Researcher: The target is a TIGR02646 family protein from Bacillota, possibly a single domain of it: MILIKKMQAPSELEHLKREAEEQGLSDKEGYAELRNPLKSQIRESLMKEQGHLCAYCMRRIPDERIREEDADLSDVYIEHWMARTADNKTGENKGLDYRNMLAVCSGNEKAPGAGKHKRRFLTCDKKRENAPLKINPLDEKTLETIYYLADGTIKATDPEIDYDINIHLNLNCSTEAVTLPENRKKVLDTIQEDLVNQGGDLRQNCIEQLQMWESEEDPKTPYIGIAIWWLKEQIAQMEC

The starting minibinder is: MSKEMSETSRSLFYLIIRLKILEEIQEEEIELYRNSKDAKDEDDEEVKEKFRRIYLSEMIEVEEELKKFRKRK

Modeller: All the structures and binding effects we discuss are computed predictions, not measurements.

Researcher: Verdict on I17V+R18E+E42D?

Modeller: Severely detrimental, by prediction. In the starting design, our reference, binder I17 lies against target D194 and W213, R18 forms a salt bridge with target E216, and E42 has no lasting contact. The variant finds no reliable binding position. Repulsion between the new glutamate and E216 is plausible, though untested alone.

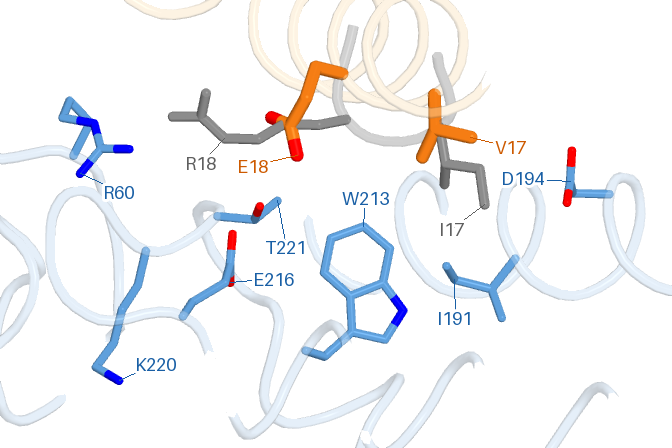
R18E and I17V are overlaid on the reference pose near target W213 and E216, with old side chains gray, new ones orange and target residues blue. Only one of the repeated predictions is pictured each time, with dashes for its possible hydrogen bonds; the discussion ignores those that don't recur across predictions.

Researcher: Is I17V+E28R+R53V a gain or a loss?

Modeller: Neither, in the prediction. Binder V17 keeps isoleucine's contacts. R28 turns a like-charge encounter with target E182 into a salt bridge and hydrogen-bonds to target T179, but V53 gives up a salt bridge with target E69. These effects may cancel.

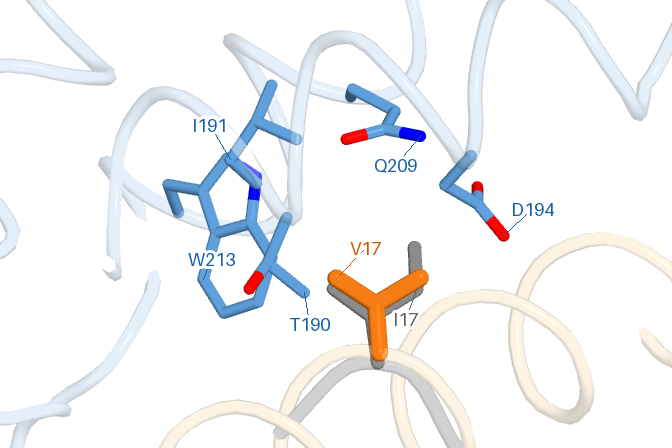
I17V is shown with target I191, D194 and W213.

Researcher: Does L32N+N35R hold the target more firmly than the reference?

Modeller: Yes, more firmly as modelled, so it becomes the reference. On the binder's first helix, L32 merely rests on target T179, whereas N32 hydrogen-bonds to it. Position 35, previously unengaged, now bridges to target E182. Both suit this polar patch, and either could account for the gain.

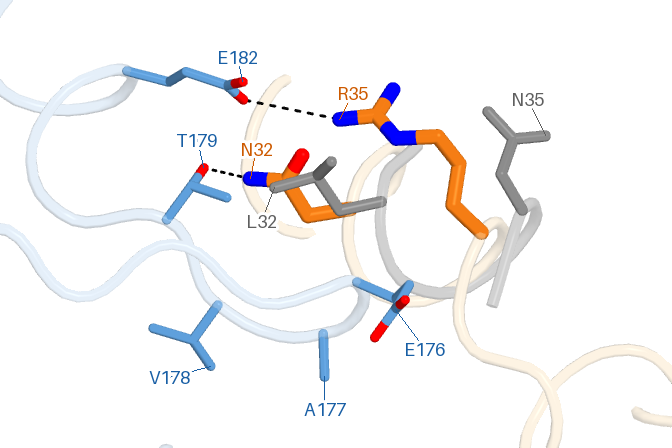
L32N and N35R are shown with target T179 and E182.

Researcher: What happens to binding with I25L?

Modeller: Predicted binding stays put. Leucine keeps isoleucine's contacts with target V187, P222 and Y223 and adds N183, while binder E29 loses its hydrogen bond to N183. Either hydrophobic shape seems to fit.

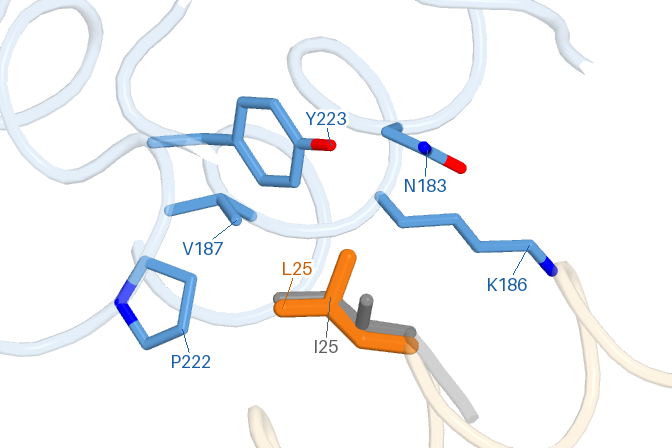
I25L is shown with target N183, V187, P222 and Y223.

Researcher: Verdict on N32K?

Modeller: Predicted to be neutral. Lysine trades the hydrogen bond to target T179 for packing against T179 and E176 and a salt bridge with E182. That looks like an even exchange.

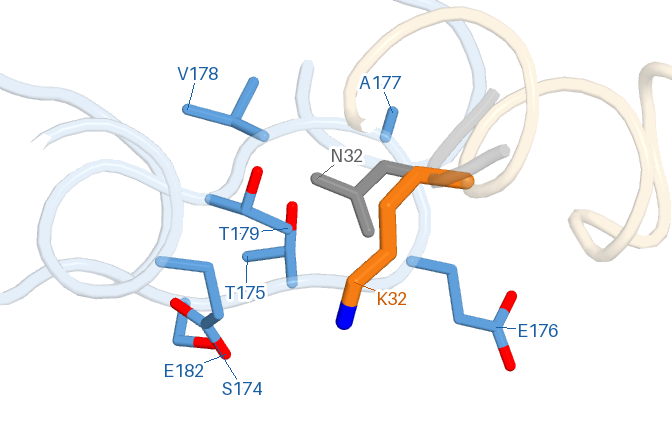
N32K is shown with target E176, T179 and E182.

Researcher: Gain or loss for K50F?

Modeller: A wash, computationally. On the binder's second helix, phenylalanine keeps lysine's contact with target L73 and also reaches I66. Contacts shuffle along the first helix, and the added hydrophobic surface brings no net benefit.

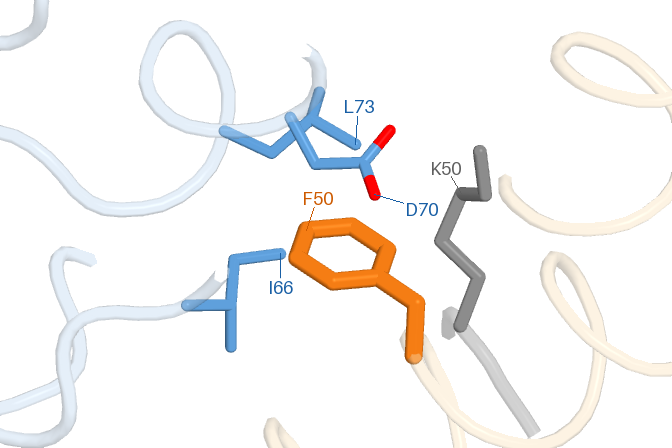
K50F is shown with target I66, D70 and L73.

Researcher: Is the target bound more firmly with R18K?

Modeller: Yes, the prediction is firmer binding, and this is the new reference. Lysine keeps the contact with target W213 and the salt bridge to E216, while its hydrogen bond moves from target T221 to the backbone of P219. It also avoids arginine's close approach to target R60. It probably supplies the useful charge with less repulsion.

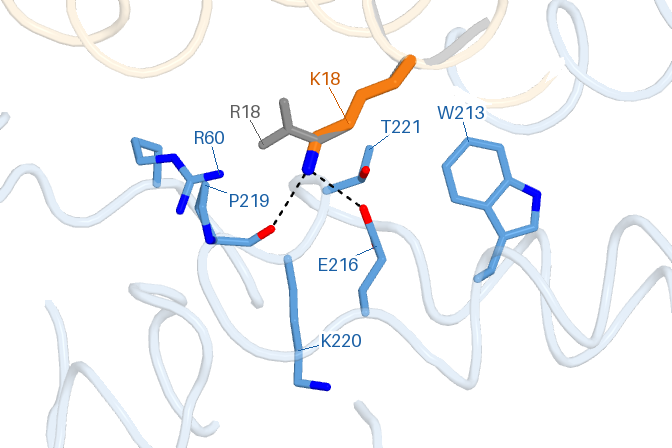
R18K is shown with target R60, W213, E216 and P219.

Researcher: What does K20A+I21A+I54T do to binding?

Modeller: Predicted binding falls sharply, with no dependable placement. In the reference, binder K20 bridges to target E193, I21 nestles among target V187, T190, I191, W213 and T221, and I54 touches target R60 and L73. Shrinking all three probably removes too much packing, but their shares are unknown.

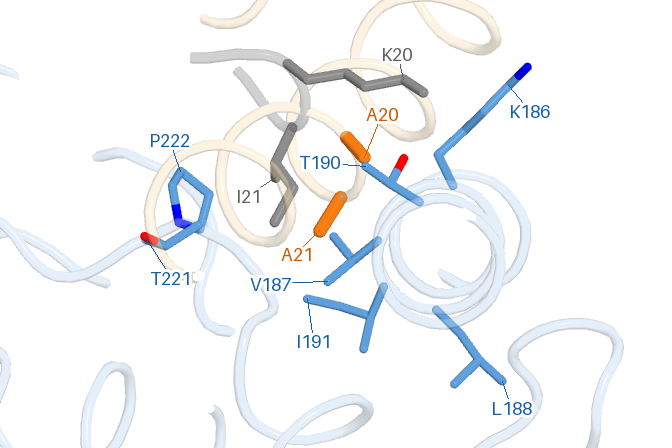
I21A and K20A are overlaid on the reference pose near target V187, T190 and I191.

Researcher: Verdict on E28D+Y33K+K37R?

Modeller: Detrimental in the model. Binder D28 bridges to target K186. K33 leaves tyrosine's place against target P112 to pair with D75, and R37 exchanges a backbone hydrogen bond with target E176 for contact with L73. The binder shifts, and its E24 loses a salt bridge to K186. The new charge pairs apparently fail to repay that disturbance.

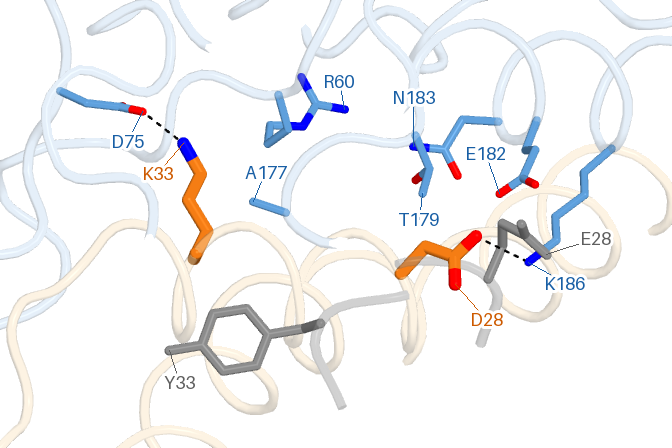
E28D and Y33K are shown with target D75, E182 and K186.

Researcher: Is K18S+D38E+Y55M a gain or a loss?

Modeller: A large predicted loss, with the binder sitting differently. S18 keeps none of lysine's contacts, E38 lets go of target P112 and G113, and M55 leaves target R60, only grazing N183 and K186. Serine is short and uncharged, so losing the link to target E216 is a likely contributor, though it isn't isolated.

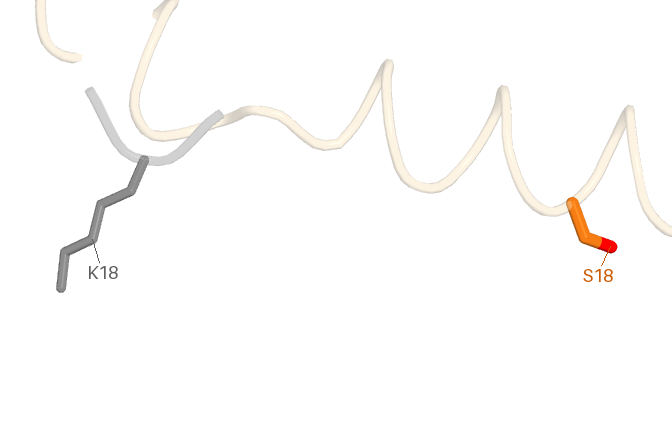
K18S is shown with the old binder overlaid on the new pose and no target residue near enough to draw.

Researcher: Does I21N grip the target more firmly?

Modeller: No, far less firmly by prediction, and no convincing complex forms. This single mutation puts a polar amide where isoleucine meets target V187, I191 and W213. Burying it there would probably cost its hydrogen bonds to water with little in return.

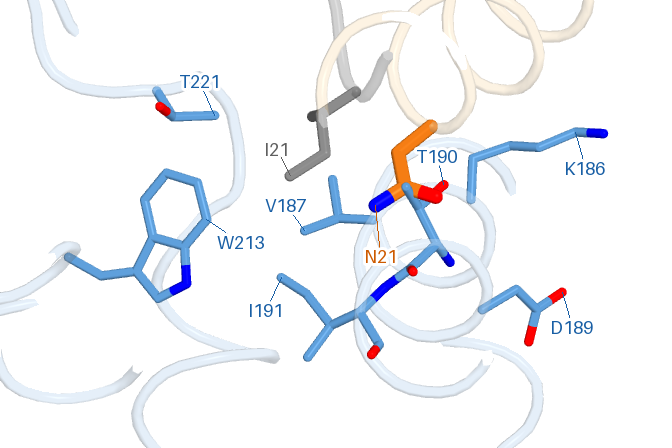
I21N is overlaid on the reference pose near target V187, I191 and W213.

Researcher: And binding with K20R?

Modeller: It is expected to stay level. Arginine retains lysine's contact with target T190 and salt bridge to E193, and adds a bridge to D194. Either positive side chain seems adequate beside these acids.

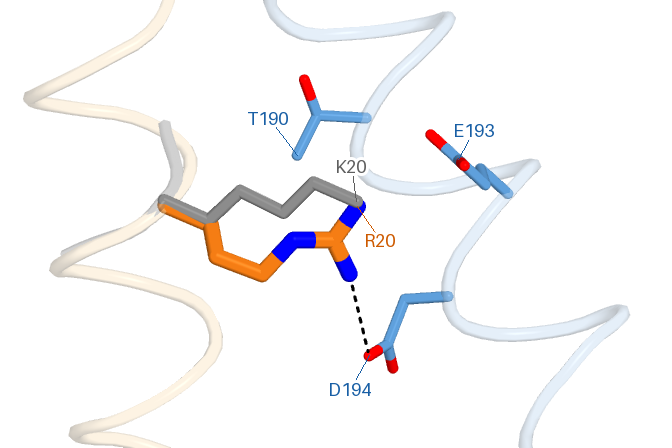
K20R is shown with target T190, E193 and D194.

Researcher: Verdict on R10Y+F51I+Y55D?

Modeller: Predicted to be detrimental. Binder R10 only brushes target M212, F51 rests on target L73, and Y55 on target R60. None of the replacements holds a contact, even aspartate with its charge opposite to R60, and the binder shifts. Losing both aromatic rings from the second helix may contribute.

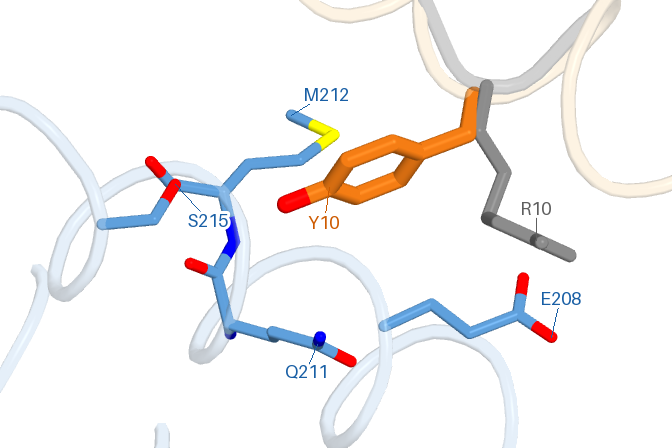
R10Y is shown with target E208 and M212.

Researcher: Gain or loss for R10A?

Modeller: A predicted gain, which makes it the reference. Where arginine hardly reaches target M212, alanine sits against target E208 and makes a backbone hydrogen bond with Q209. Binder S6 also gains a hydrogen bond to E208. A small side chain probably lets this end of the helix settle closer.

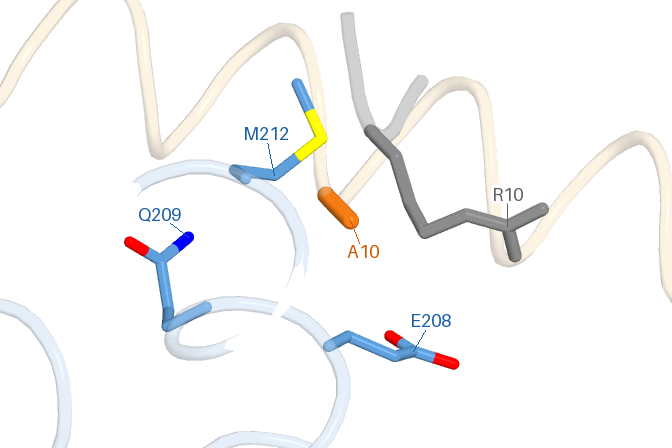
R10A is shown with target E208, Q209 and M212.

Researcher: Does I17A+I21V+E28Q bind more firmly than the reference?

Modeller: No, about as firmly in the model. Binder A17 keeps target W213 but loses I191 and D194, while V21 preserves isoleucine's contacts. Q28 replaces a like-charge encounter with target E182 by a hydrogen bond. Smaller hydrophobic residues seem tolerable here, although glutamine could be masking a cost.

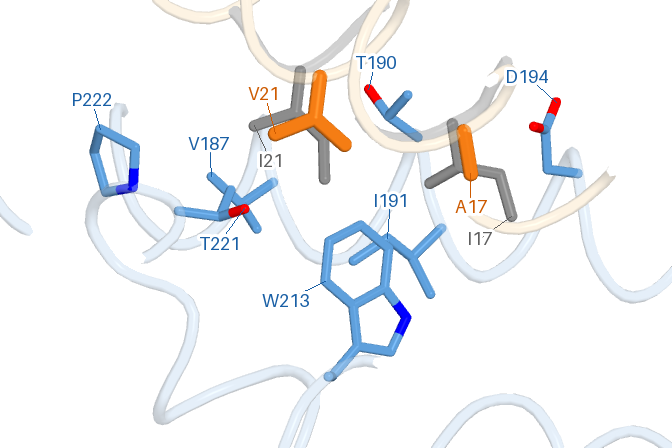
I21V and I17A are shown with target V187, I191 and W213.

Researcher: What happens with S9M+S11R+E28Q?

Modeller: Predicted binding increases, and all three enter the reference. Binder position 9 stays out of steady contact. R11 lies against target M212, which serine scarcely reaches. Q28 stays on target K186, giving up a hydrogen bond to T179 but removing the negative charge beside E182. Added packing and reduced repulsion could both help, but I can't separate them.

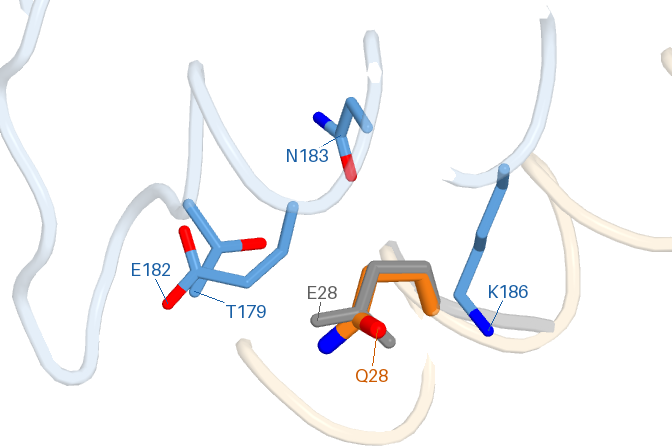
E28Q is shown with target T179, E182 and K186.

Researcher: Verdict on I21V+D43R+I54T?

Modeller: Detrimental, as computed. Binder V21 keeps target V187 and T190 and swaps T221 for I191. Loop position 43 remains unengaged, and T54 keeps target P62 while adding R60. Elsewhere, binder A10 loses its hydrogen bond to target Q209, and binder L22 leaves target P222. The contacts don't reveal which mutation is responsible.

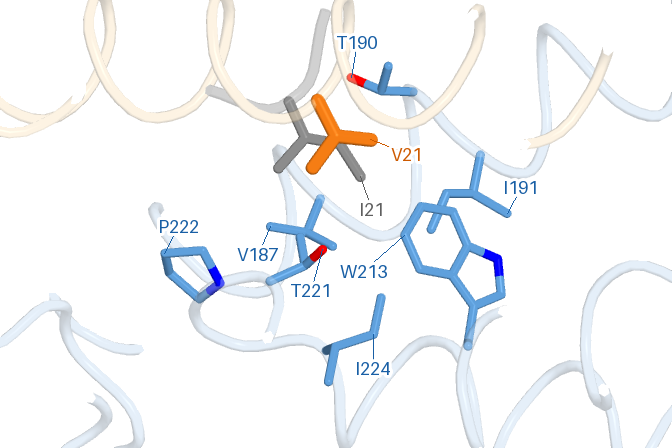
I21V is shown with target V187, T190, I191 and T221.

Researcher: Which design is best overall?

Modeller: The one carrying S9M+R10A+S11R+R18K+E28Q+L32N+N35R, which has a confidently modelled interface and is predicted to bind far better than the start: MSKEMSETMARLFYLIIKLKILEEIQEQEIENYRRSKDAKDEDDEEVKEKFRRIYLSEMIEVEEELKKFRKRK

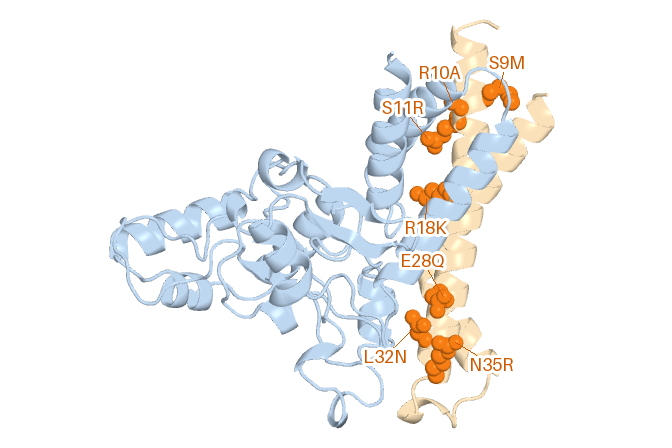
The final complex shows the target in pale blue and the binder in pale orange, with side chains that differ from the start as orange spheres.

Researcher: What does this target want from a binder?

Modeller: The predictions favor a helix with a hydrophobic face along target V187, I191, M212, W213 and P222, supplied by binder Y14, I17, I21, L22 and I25. Position 21 needs a nonpolar side chain, while 17 and 25 seem more accommodating. Beside that face, they favor lysine at 18 for target E216, a positive residue at 20 for target E193 and D194, and a small one at 10 against target E208 and Q209.

The best design also has R11 on target M212 and polar Q28, N32 and R35 along the target's E176 to K186 stretch, all introduced in combinations. Its second helix keeps I54 on target P62 and Y55 on target R60, flanked by salt bridges.

The predictions argue most directly against a polar residue such as asparagine at 21. Less directly, they disfavor an acidic or short side chain at 18 and stripping bulk from 51, 54 and 55. An extra salt bridge alone is no assurance of better predicted binding.